# A nanobody against the RelE toxin

The surface of RelE covered in this study was built mainly from two helices and the edge of a strand. One helix presented lysines beside a leucine and serines, and the other an exposed phenylalanine between acidic side chains. RelE is the mRNA-cleaving toxin of the bacterial RelBE toxin-antitoxin system.

Target sequence: MVVQYNKKFLKDLSSLPKKDRDKIENFVFDEINQYNSSSEINKLEKLSGYQHYYKIRFGNFRIGIKLENESLTFERVLHRKEIYKLFP

Starting nanobody: EVQLVESGGGLVQPGGSLRLSCAASDYTFSDYIVGWYRQAPGKGREFVAAILPSGYTAYADSVKGRFTISRDNSKNTVYLQMNSLRAEDTAVYYCAALDPSDIDTDYWGQGTQVTVSS

The predicted pose of the binder on its target:
């Protein structure tokens, strides 16, 4: 599984409150590498009405993910009130 | 506007080392996410490493343990120390400055070639 980071994701992450940012940073940069395939990620929820697009919940925040075959791209991380307006 | 100049690329043998530098013209460089991306012939541009304003460093799994990103804010410069180089590391390496306050604006250098001979 190849992990990629969209530039907008990095910007979103840098703008989060410290407590949430620290937890999410650890997941997306360290913990994610423990998985061999996306099917091993229990937290992954498909976005209704879209192929290839998923989310992960972290408190009040949502991580937007695009999955294509062998690649997982972190696309956005936004407050739950905003992500469905801007992602995909 | 931020202008970025990469340097330090070159030809090395497998197992060798290079240090890339990314110097910026803008004194607010410390507020940016600075990343290294690379593009091999016939492939898309891929993430290599980033250093966030928080100081957090992130690496692609393929380079973790071999590459180290660091920042010297007094010199407006970010470095990529590349050790244990392999043929698959051959690419043009680009420095990028990503402004967290402006979702649509990114700044890119012109790139520096890294070639690892097989």

Residues are numbered sequentially along each chain, not by an antibody scheme. All structures and binding changes came from computer prediction, and none was measured in the laboratory.

In the starting model, the nanobody's CDR3 surrounded target Lys11 and reached Lys7, Lys8 and Ser14, while Ile33 of CDR1 lay against target Leu10, Lys11 and Ser14. CDR2 covered target Glu25, Phe29 and Asp30, and the framework added contacts including one with target Tyr5. Each step mutated the nanobody and was compared with the parent sequence, meaning the best design up to that point.

## Step 1: Ile33Asp/Ile103Tyr

Ile33Asp/Ile103Tyr was predicted to weaken binding and was not kept. No reliable pose emerged. In the parent, Ile33 had rested on target Leu10, Lys11 and Ser14, and Ile103 of CDR3 on target Lys8 and Lys11. Burying a carboxylate beside a leucine could be costly, although the larger tyrosine may also have interfered.

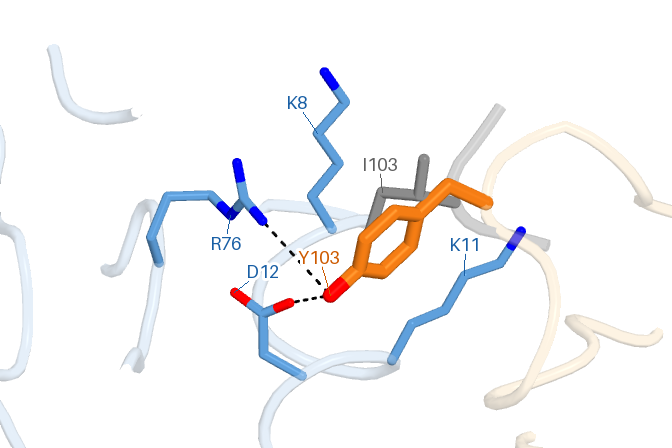
Ile103Tyr near target Lys8, Lys11, Asp12 and Arg76, with the old side chain gray, the new one orange and target residues blue. Here and below, any dashes link polar atoms that lie close in one sampled model; the description keeps to bonds found in a majority of the models.

## Step 2: Leu52Asn/Pro100Lys

Leu52Asn/Pro100Lys gave a large predicted loss, and the variant could not be placed with confidence. Leu52 in CDR2 had only grazed target Leu13, Ser14 and Glu25, while Pro100 in CDR3 had sat on Ser14. Both replacements were polar, and the lysine may have been repelled by the lysine-rich helix.

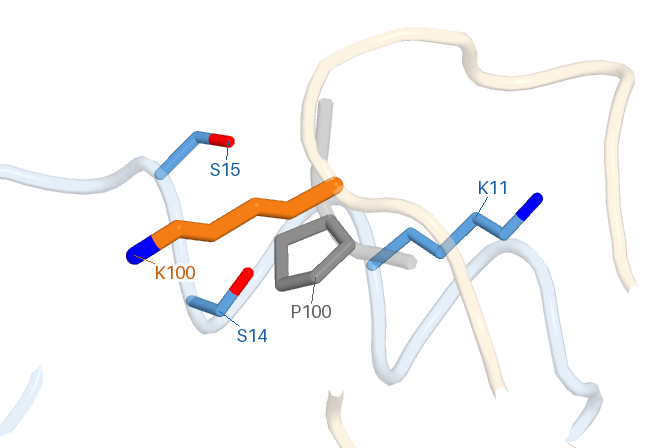
Pro100Lys beside target Lys11, Ser14 and Ser15.

## Step 3: Tyr56Arg/Ile103Leu

Tyr56Arg/Ile103Leu was predicted to strengthen binding and became the parent sequence. In CDR2, Tyr56 had lain against target Glu25 and Phe29 and hydrogen-bonded to Asp30. Arginine kept the packing, formed a salt bridge with Asp30 and added a hydrogen bond to target Asn26. Its long stem and charged tip plausibly suited an aromatic ring flanked by acids.

Leu103 reproduced the isoleucine's contacts. Elsewhere, binder Leu52 reached target Phe29, and binder Ser54 and Lys64 hydrogen-bonded to target Glu25 and Asn33, respectively. The new contacts clustered around CDR2, but neither mutation was tested alone.

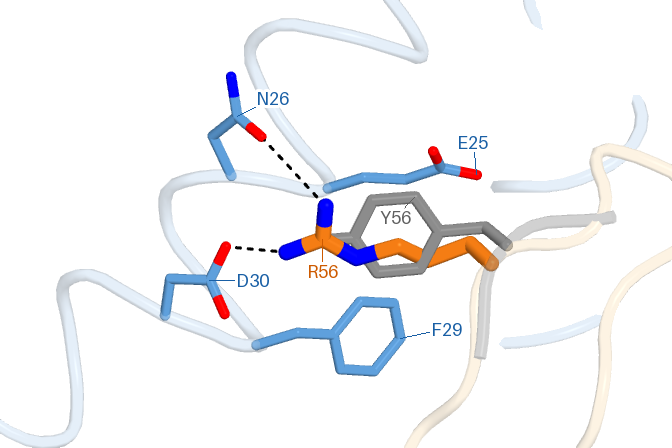
Tyr56Arg among target Glu25, Asn26, Phe29 and Asp30.

## Step 4: Arg56Tyr/Ala58Pro

Arg56Tyr/Ala58Pro was a poorer predicted binder. Restoring tyrosine reduced the salt bridge with target Asp30 to a hydrogen bond and removed the bond to Asn26. Pro58 in CDR2 touched target Phe29 as alanine had. The lost charge pair was a likely cause, though proline might also have strained the backbone.

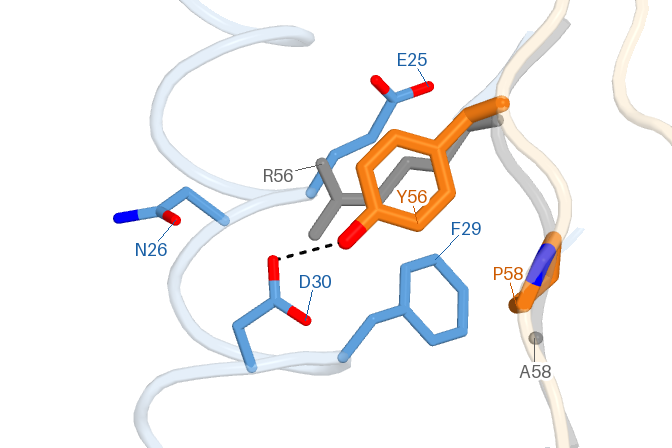
Arg56Tyr/Ala58Pro with target Glu25, Asn26, Phe29 and Asp30.

## Step 5: Leu52Phe/Leu103Phe

Leu52Phe/Leu103Phe brought a large predicted loss. Phe52 stayed on target Phe29 but exchanged Leu13 for Leu10. Phe103 kept its contact with target Lys8 and its backbone bond to Lys11, yet packed against Arg76 instead of Lys11. Binder Ser54 also lost its bond to target Glu25. The rings seemed to find new partners at the expense of the overall fit.

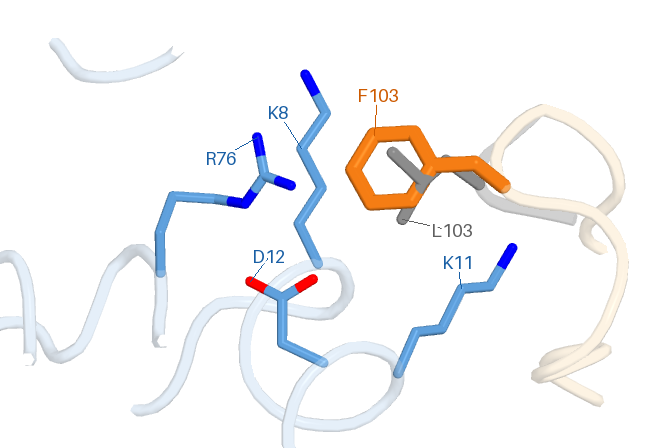
Leu103Phe near target Lys8, Lys11, Asp12 and Arg76.

## Step 6: Ile33Leu/Asp102Ser

Ile33Leu/Asp102Ser was predicted to weaken binding greatly and left the pose uncertain. Leucine moved the branch point of a side chain that had fitted against target Leu10, Lys11 and Ser14. Asp102 in CDR3 had bonded to target Lys11 through its backbone, which serine could also offer, so the contacts alone did not explain the result.

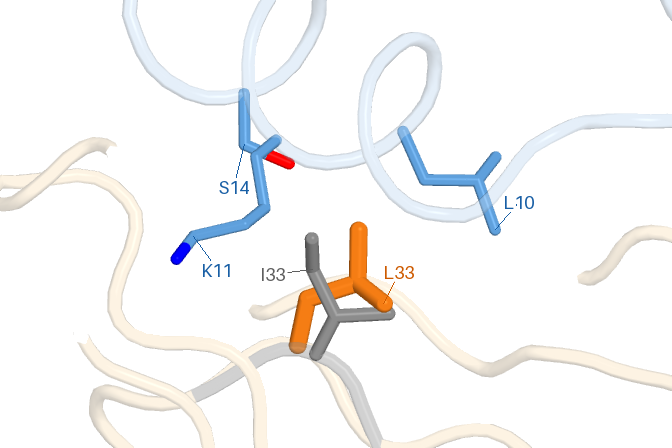
Ile33Leu beside target Leu10, Lys11 and Ser14.

## Step 7: Arg56Asn/Asp106Gln

Arg56Asn/Asp106Gln was a far poorer predicted binder, with no dependable pose. Arg56 had paired with target Asp30, and Asp106 of CDR3 with target Lys7 and Lys11. Neutral amides can form hydrogen bonds but not salt bridges, so the pair probably weakened the attraction to both helices at once.

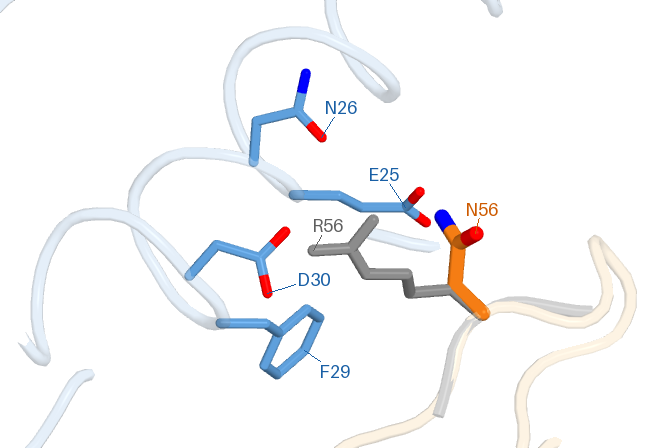
Arg56Asn, laid onto the parent's pose, with target Glu25, Asn26, Phe29 and Asp30.

## Step 8: Asp102Gly/Asp106Gly

For Asp102Gly/Asp106Gly the predicted loss was large, and no convincing complex formed. The mutations stripped negative charge from the loop facing target Lys7 and Lys11, including the carboxylate that had bridged them. The glycines may also have loosened the backbone that accepted hydrogen bonds from target Lys11.

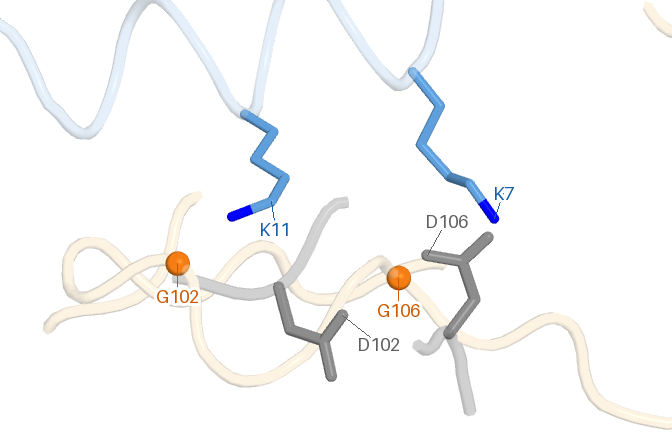
Asp102Gly/Asp106Gly beside target Lys7 and Lys11.

## Step 9: Arg56Phe/Leu103Pro

Arg56Phe/Leu103Pro was predicted to weaken binding sharply. Phenylalanine still covered target Glu25 and Phe29 but could not bond to Asn26 or Asp30. Pro103 merely brushed target Lys8 and Lys11, and the backbone bond to Lys11 disappeared. Nonpolar contact apparently could not replace these polar interactions.

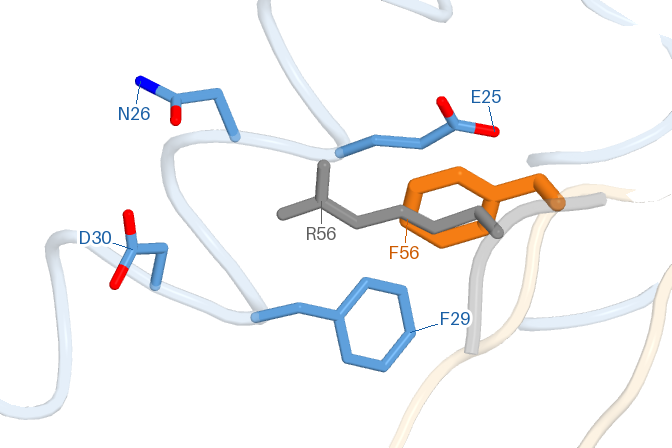
Arg56Phe among target Glu25, Asn26, Phe29 and Asp30.

## Step 10: Ile33Val/Pro100Ile

Ile33Val/Pro100Ile produced a predicted gain and was carried forward as the parent sequence. The smaller Val33 kept target Leu10 while releasing Lys11 and Ser14. Ile100 packed against both target Ser14 and Ser15, whereas proline had packed on Ser14 and made a backbone bond to Ser15.

The backbone of neighboring Asp99 gained a hydrogen bond to target Lys11. Trimming position 33 or removing the proline's constraint may have let CDR3 settle around that lysine, but the two effects could not be separated.

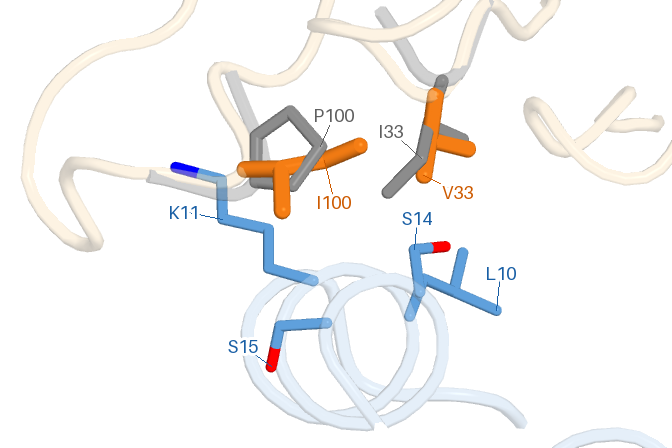
Ile33Val/Pro100Ile with target Leu10, Lys11, Ser14 and Ser15.

## Step 11: Thr57Tyr/Asp106Tyr

Thr57Tyr/Asp106Tyr was a much poorer predicted binder. Thr57 in CDR2 had skimmed target Phe29, and its replacement found no stable partner. Tyr106 still leaned on target Lys7 but gave up the salt bridges to Lys7 and Lys11. New framework hydrogen bonds to target Gln4 and Tyr5 evidently did not compensate.

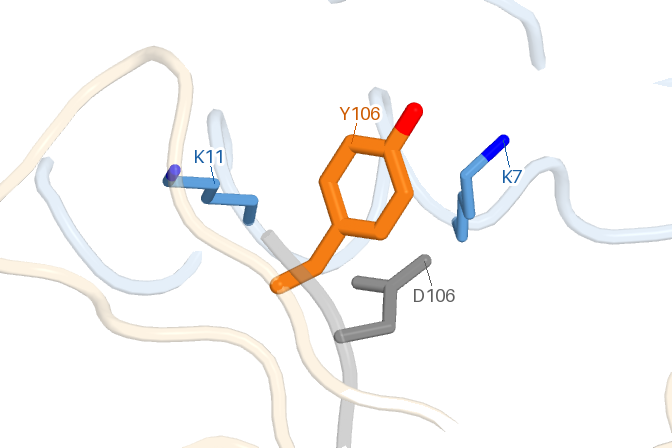
Asp106Tyr beside target Lys7 and Lys11.

## Step 12: Arg56Tyr/Ala58Phe

With Arg56Tyr/Ala58Phe, predicted binding weakened markedly. Tyr56 retained target Glu25 but lost Phe29 and the salt bridge to Asp30. Phe58 reached target Leu10 as well as Phe29, while binder Leu52 came away from Phe29. The new ring may have crowded its neighbors off that residue.

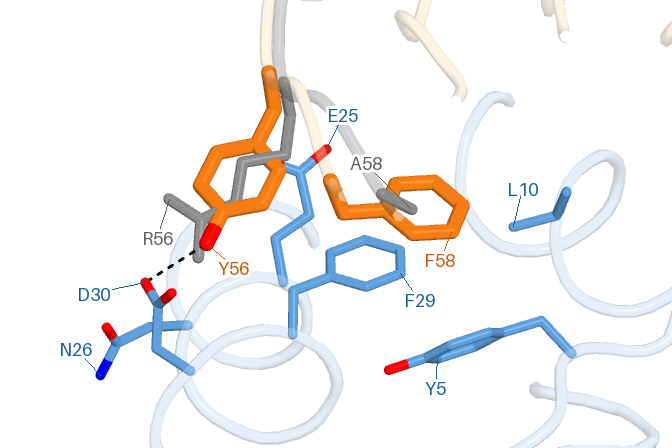
Arg56Tyr/Ala58Phe with target Tyr5, Leu10, Glu25, Asn26, Phe29 and Asp30.

## Step 13: Leu52Ala/Tyr59Ala

Leu52Ala/Tyr59Ala led to a large predicted loss, and the pose shifted. Ala52 touched target Glu25 and Phe29 but no longer Leu13. Position 59, at the end of CDR2, lost its faint contact with target Tyr5. Binder Pro53, Ser54 and Leu98 left target Ser14, Arg21 and Lys7, respectively, suggesting that the removed bulk had helped seat the nanobody.

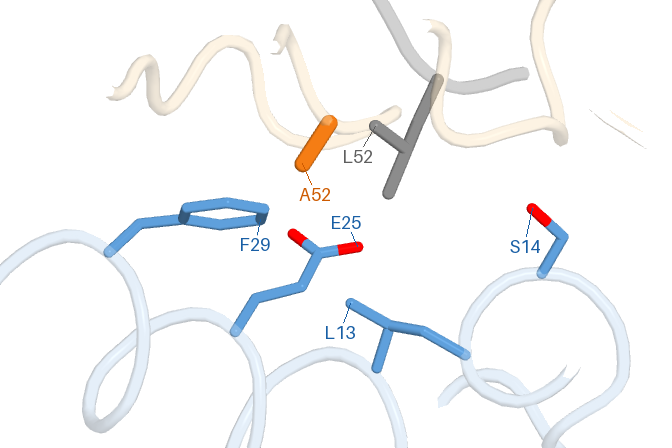
Leu52Ala near target Leu13, Ser14, Glu25 and Phe29.

## Step 14: Ala58Tyr/Leu98Tyr

Ala58Tyr/Leu98Tyr was predicted to weaken binding severely and yielded no trustworthy pose. Ala58 had fitted against target Phe29, and Leu98 of CDR3 against target Lys7 and Lys11. Lysine's hydrocarbon stem is a good partner for leucine, and either site may have lacked room for a tyrosine.

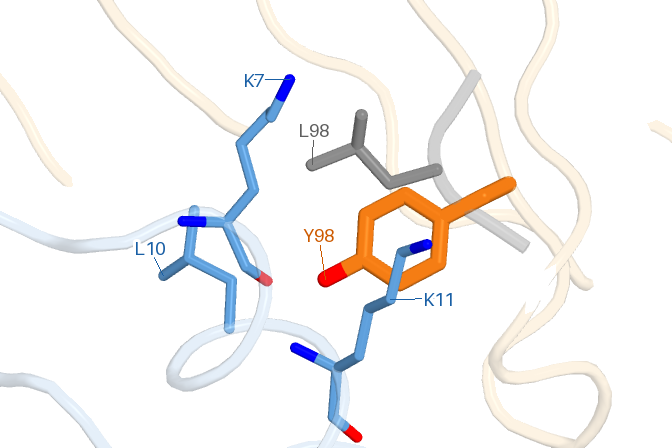
Leu98Tyr, laid onto the parent's pose, with target Lys7, Leu10 and Lys11.

## Step 15: Arg56Tyr/Asp106Asn

Arg56Tyr/Asp106Asn registered a predicted loss. Tyr56 kept target Glu25 and Phe29 without the salt bridge to Asp30. Asn106 let go of target Lys7 and held Lys11 by a hydrogen bond only. Binder Lys64 took up a salt bridge with target Asp30, which may have softened the cost.

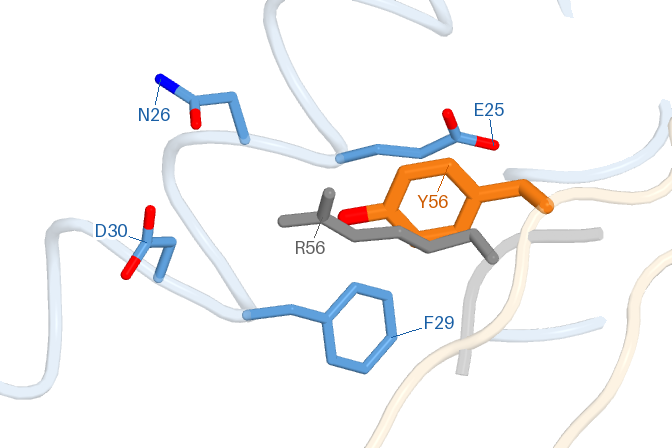
Arg56Tyr among target Glu25, Asn26, Phe29 and Asp30.

## Step 16: Arg56Phe/Ala58Phe

Arg56Phe/Ala58Phe was a far poorer predicted binder. Both rings met target Phe29, and Phe58 again extended to Leu10. However, the salt bridge to target Asp30 was gone, and binder Leu52 lost both Leu13 and Phe29 of the target. As in step 12, added aromatic bulk appeared to displace existing packing.

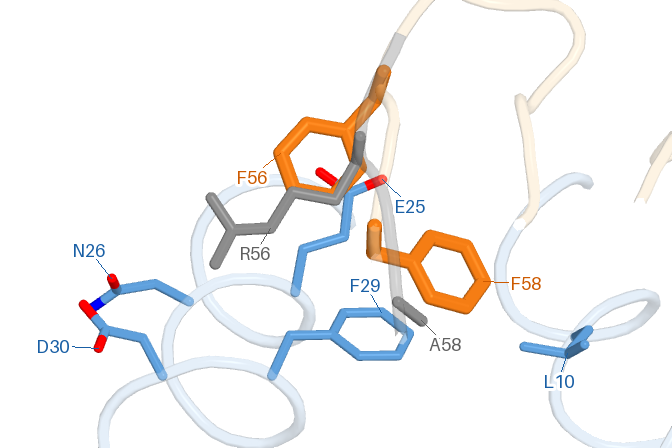
Arg56Phe/Ala58Phe with target Leu10, Glu25, Asn26, Phe29 and Asp30.

## Step 17: Arg56Ser/Leu98Phe

Arg56Ser/Leu98Phe caused a large predicted loss. Serine hydrogen-bonded to target Glu25 but seemed too short to cover Phe29 or reach Asp30. Phe98 kept the leucine's contacts with target Lys7 and Lys11, although binder Tyr37 left target Lys7 and Ile100 left Ser15. The ring may therefore have disturbed its surroundings too.

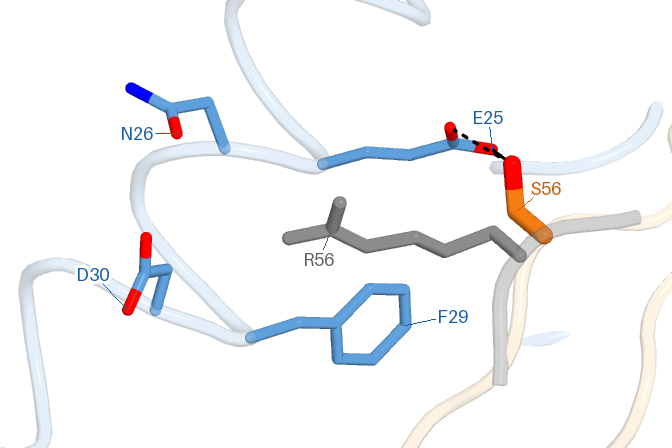
Arg56Ser among target Glu25, Asn26, Phe29 and Asp30.

## Step 18: Leu98Tyr/Asp99Glu

Leu98Tyr/Asp99Glu was predicted to weaken binding substantially, and its placement was unreliable. Glutamate preserved the charge of Asp99, whose bond to target Lys11 had come from the backbone. Crowding by tyrosine against target Lys7 and Lys11 would agree with step 14, though a longer residue 99 might also have reshaped the loop.

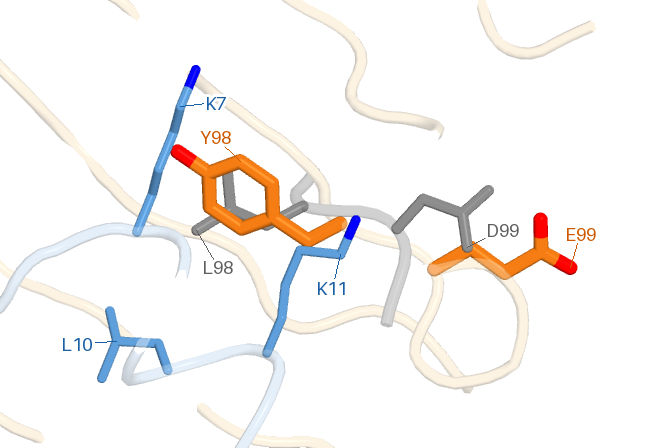
Leu98Tyr/Asp99Glu with target Lys7, Leu10 and Lys11.

## Step 19: Ala50Phe/Leu98Asp

Ala50Phe/Leu98Asp ended in a large predicted loss without a well-defined pose. Ala50 in CDR2 had lightly touched target Leu10, so a phenyl ring may not have fitted. Aspartate complemented the charge of target Lys7 and Lys11, but removed the nonpolar surface that Leu98 had laid against them.

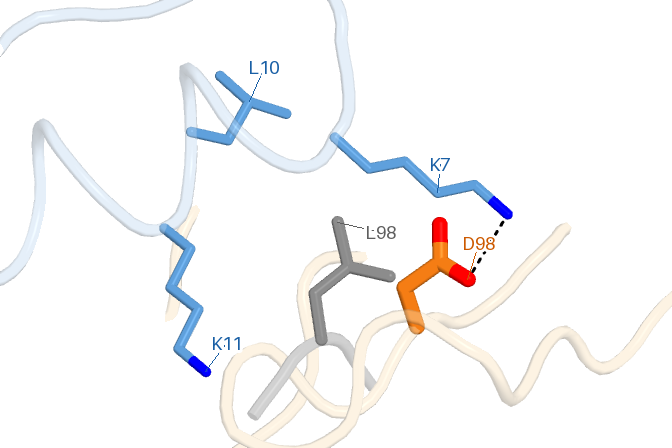
Leu98Asp beside target Lys7, Leu10 and Lys11.

## The final design

The best design came from step 10 and carried Ile33Val/Tyr56Arg/Pro100Ile/Ile103Leu. It was a far better predicted binder than the starting nanobody, and its interface was modelled with confidence.

Final nanobody: EVQLVESGGGLVQPGGSLRLSCAASDYTFSDYVVGWYRQAPGKGREFVAAILPSGRTAYADSVKGRFTISRDNSKNTVYLQMNSLRAEDTAVYYCAALDISDLDTDYWGQGTQVTVSS

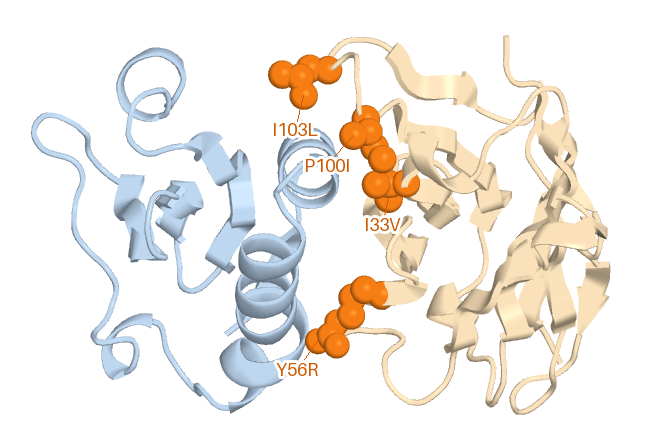
The whole final complex, with the target pale blue, the binder pale orange and side chains differing from the start as orange spheres.

## What RelE wants from a binder

Because mutations came in pairs, the preferences at single positions are inferences.

Around target Lys7, Lys8 and Lys11, the predictions favored aliphatic packing combined with a well-placed acid. Binder Leu98 and Leu103 lay against the lysines, Asp106 formed salt bridges with Lys7 and Lys11, and the backbone of residues 99, 102, 103 and 105 bonded to Lys11. Further along that helix, the favored pairing was a small branched Val33 on target Leu10 and a nonpolar Ile100 on target Ser14 and Ser15.

Around target Glu25, Phe29 and Asp30, the predictions favored a long, positive side chain at binder position 56, where arginine supplied both packing and a salt bridge. It was supported by a medium-sized Leu52 spanning target Leu13 and Phe29, a small Ala58 against Phe29, and Ser54 bonded to Glu25.

The predictions disfavored variants that removed the charge at binder position 56 or 106, placed polar residues at the nonpolar contacts, or put glycine at 102 and 106 or proline at 103. Every variant that introduced an aromatic ring, including those at 50, 52, 58, 98 and 103, was also a poorer predicted binder. On this surface, closely fitting aliphatic side chains and complementary charges were favored over added bulk.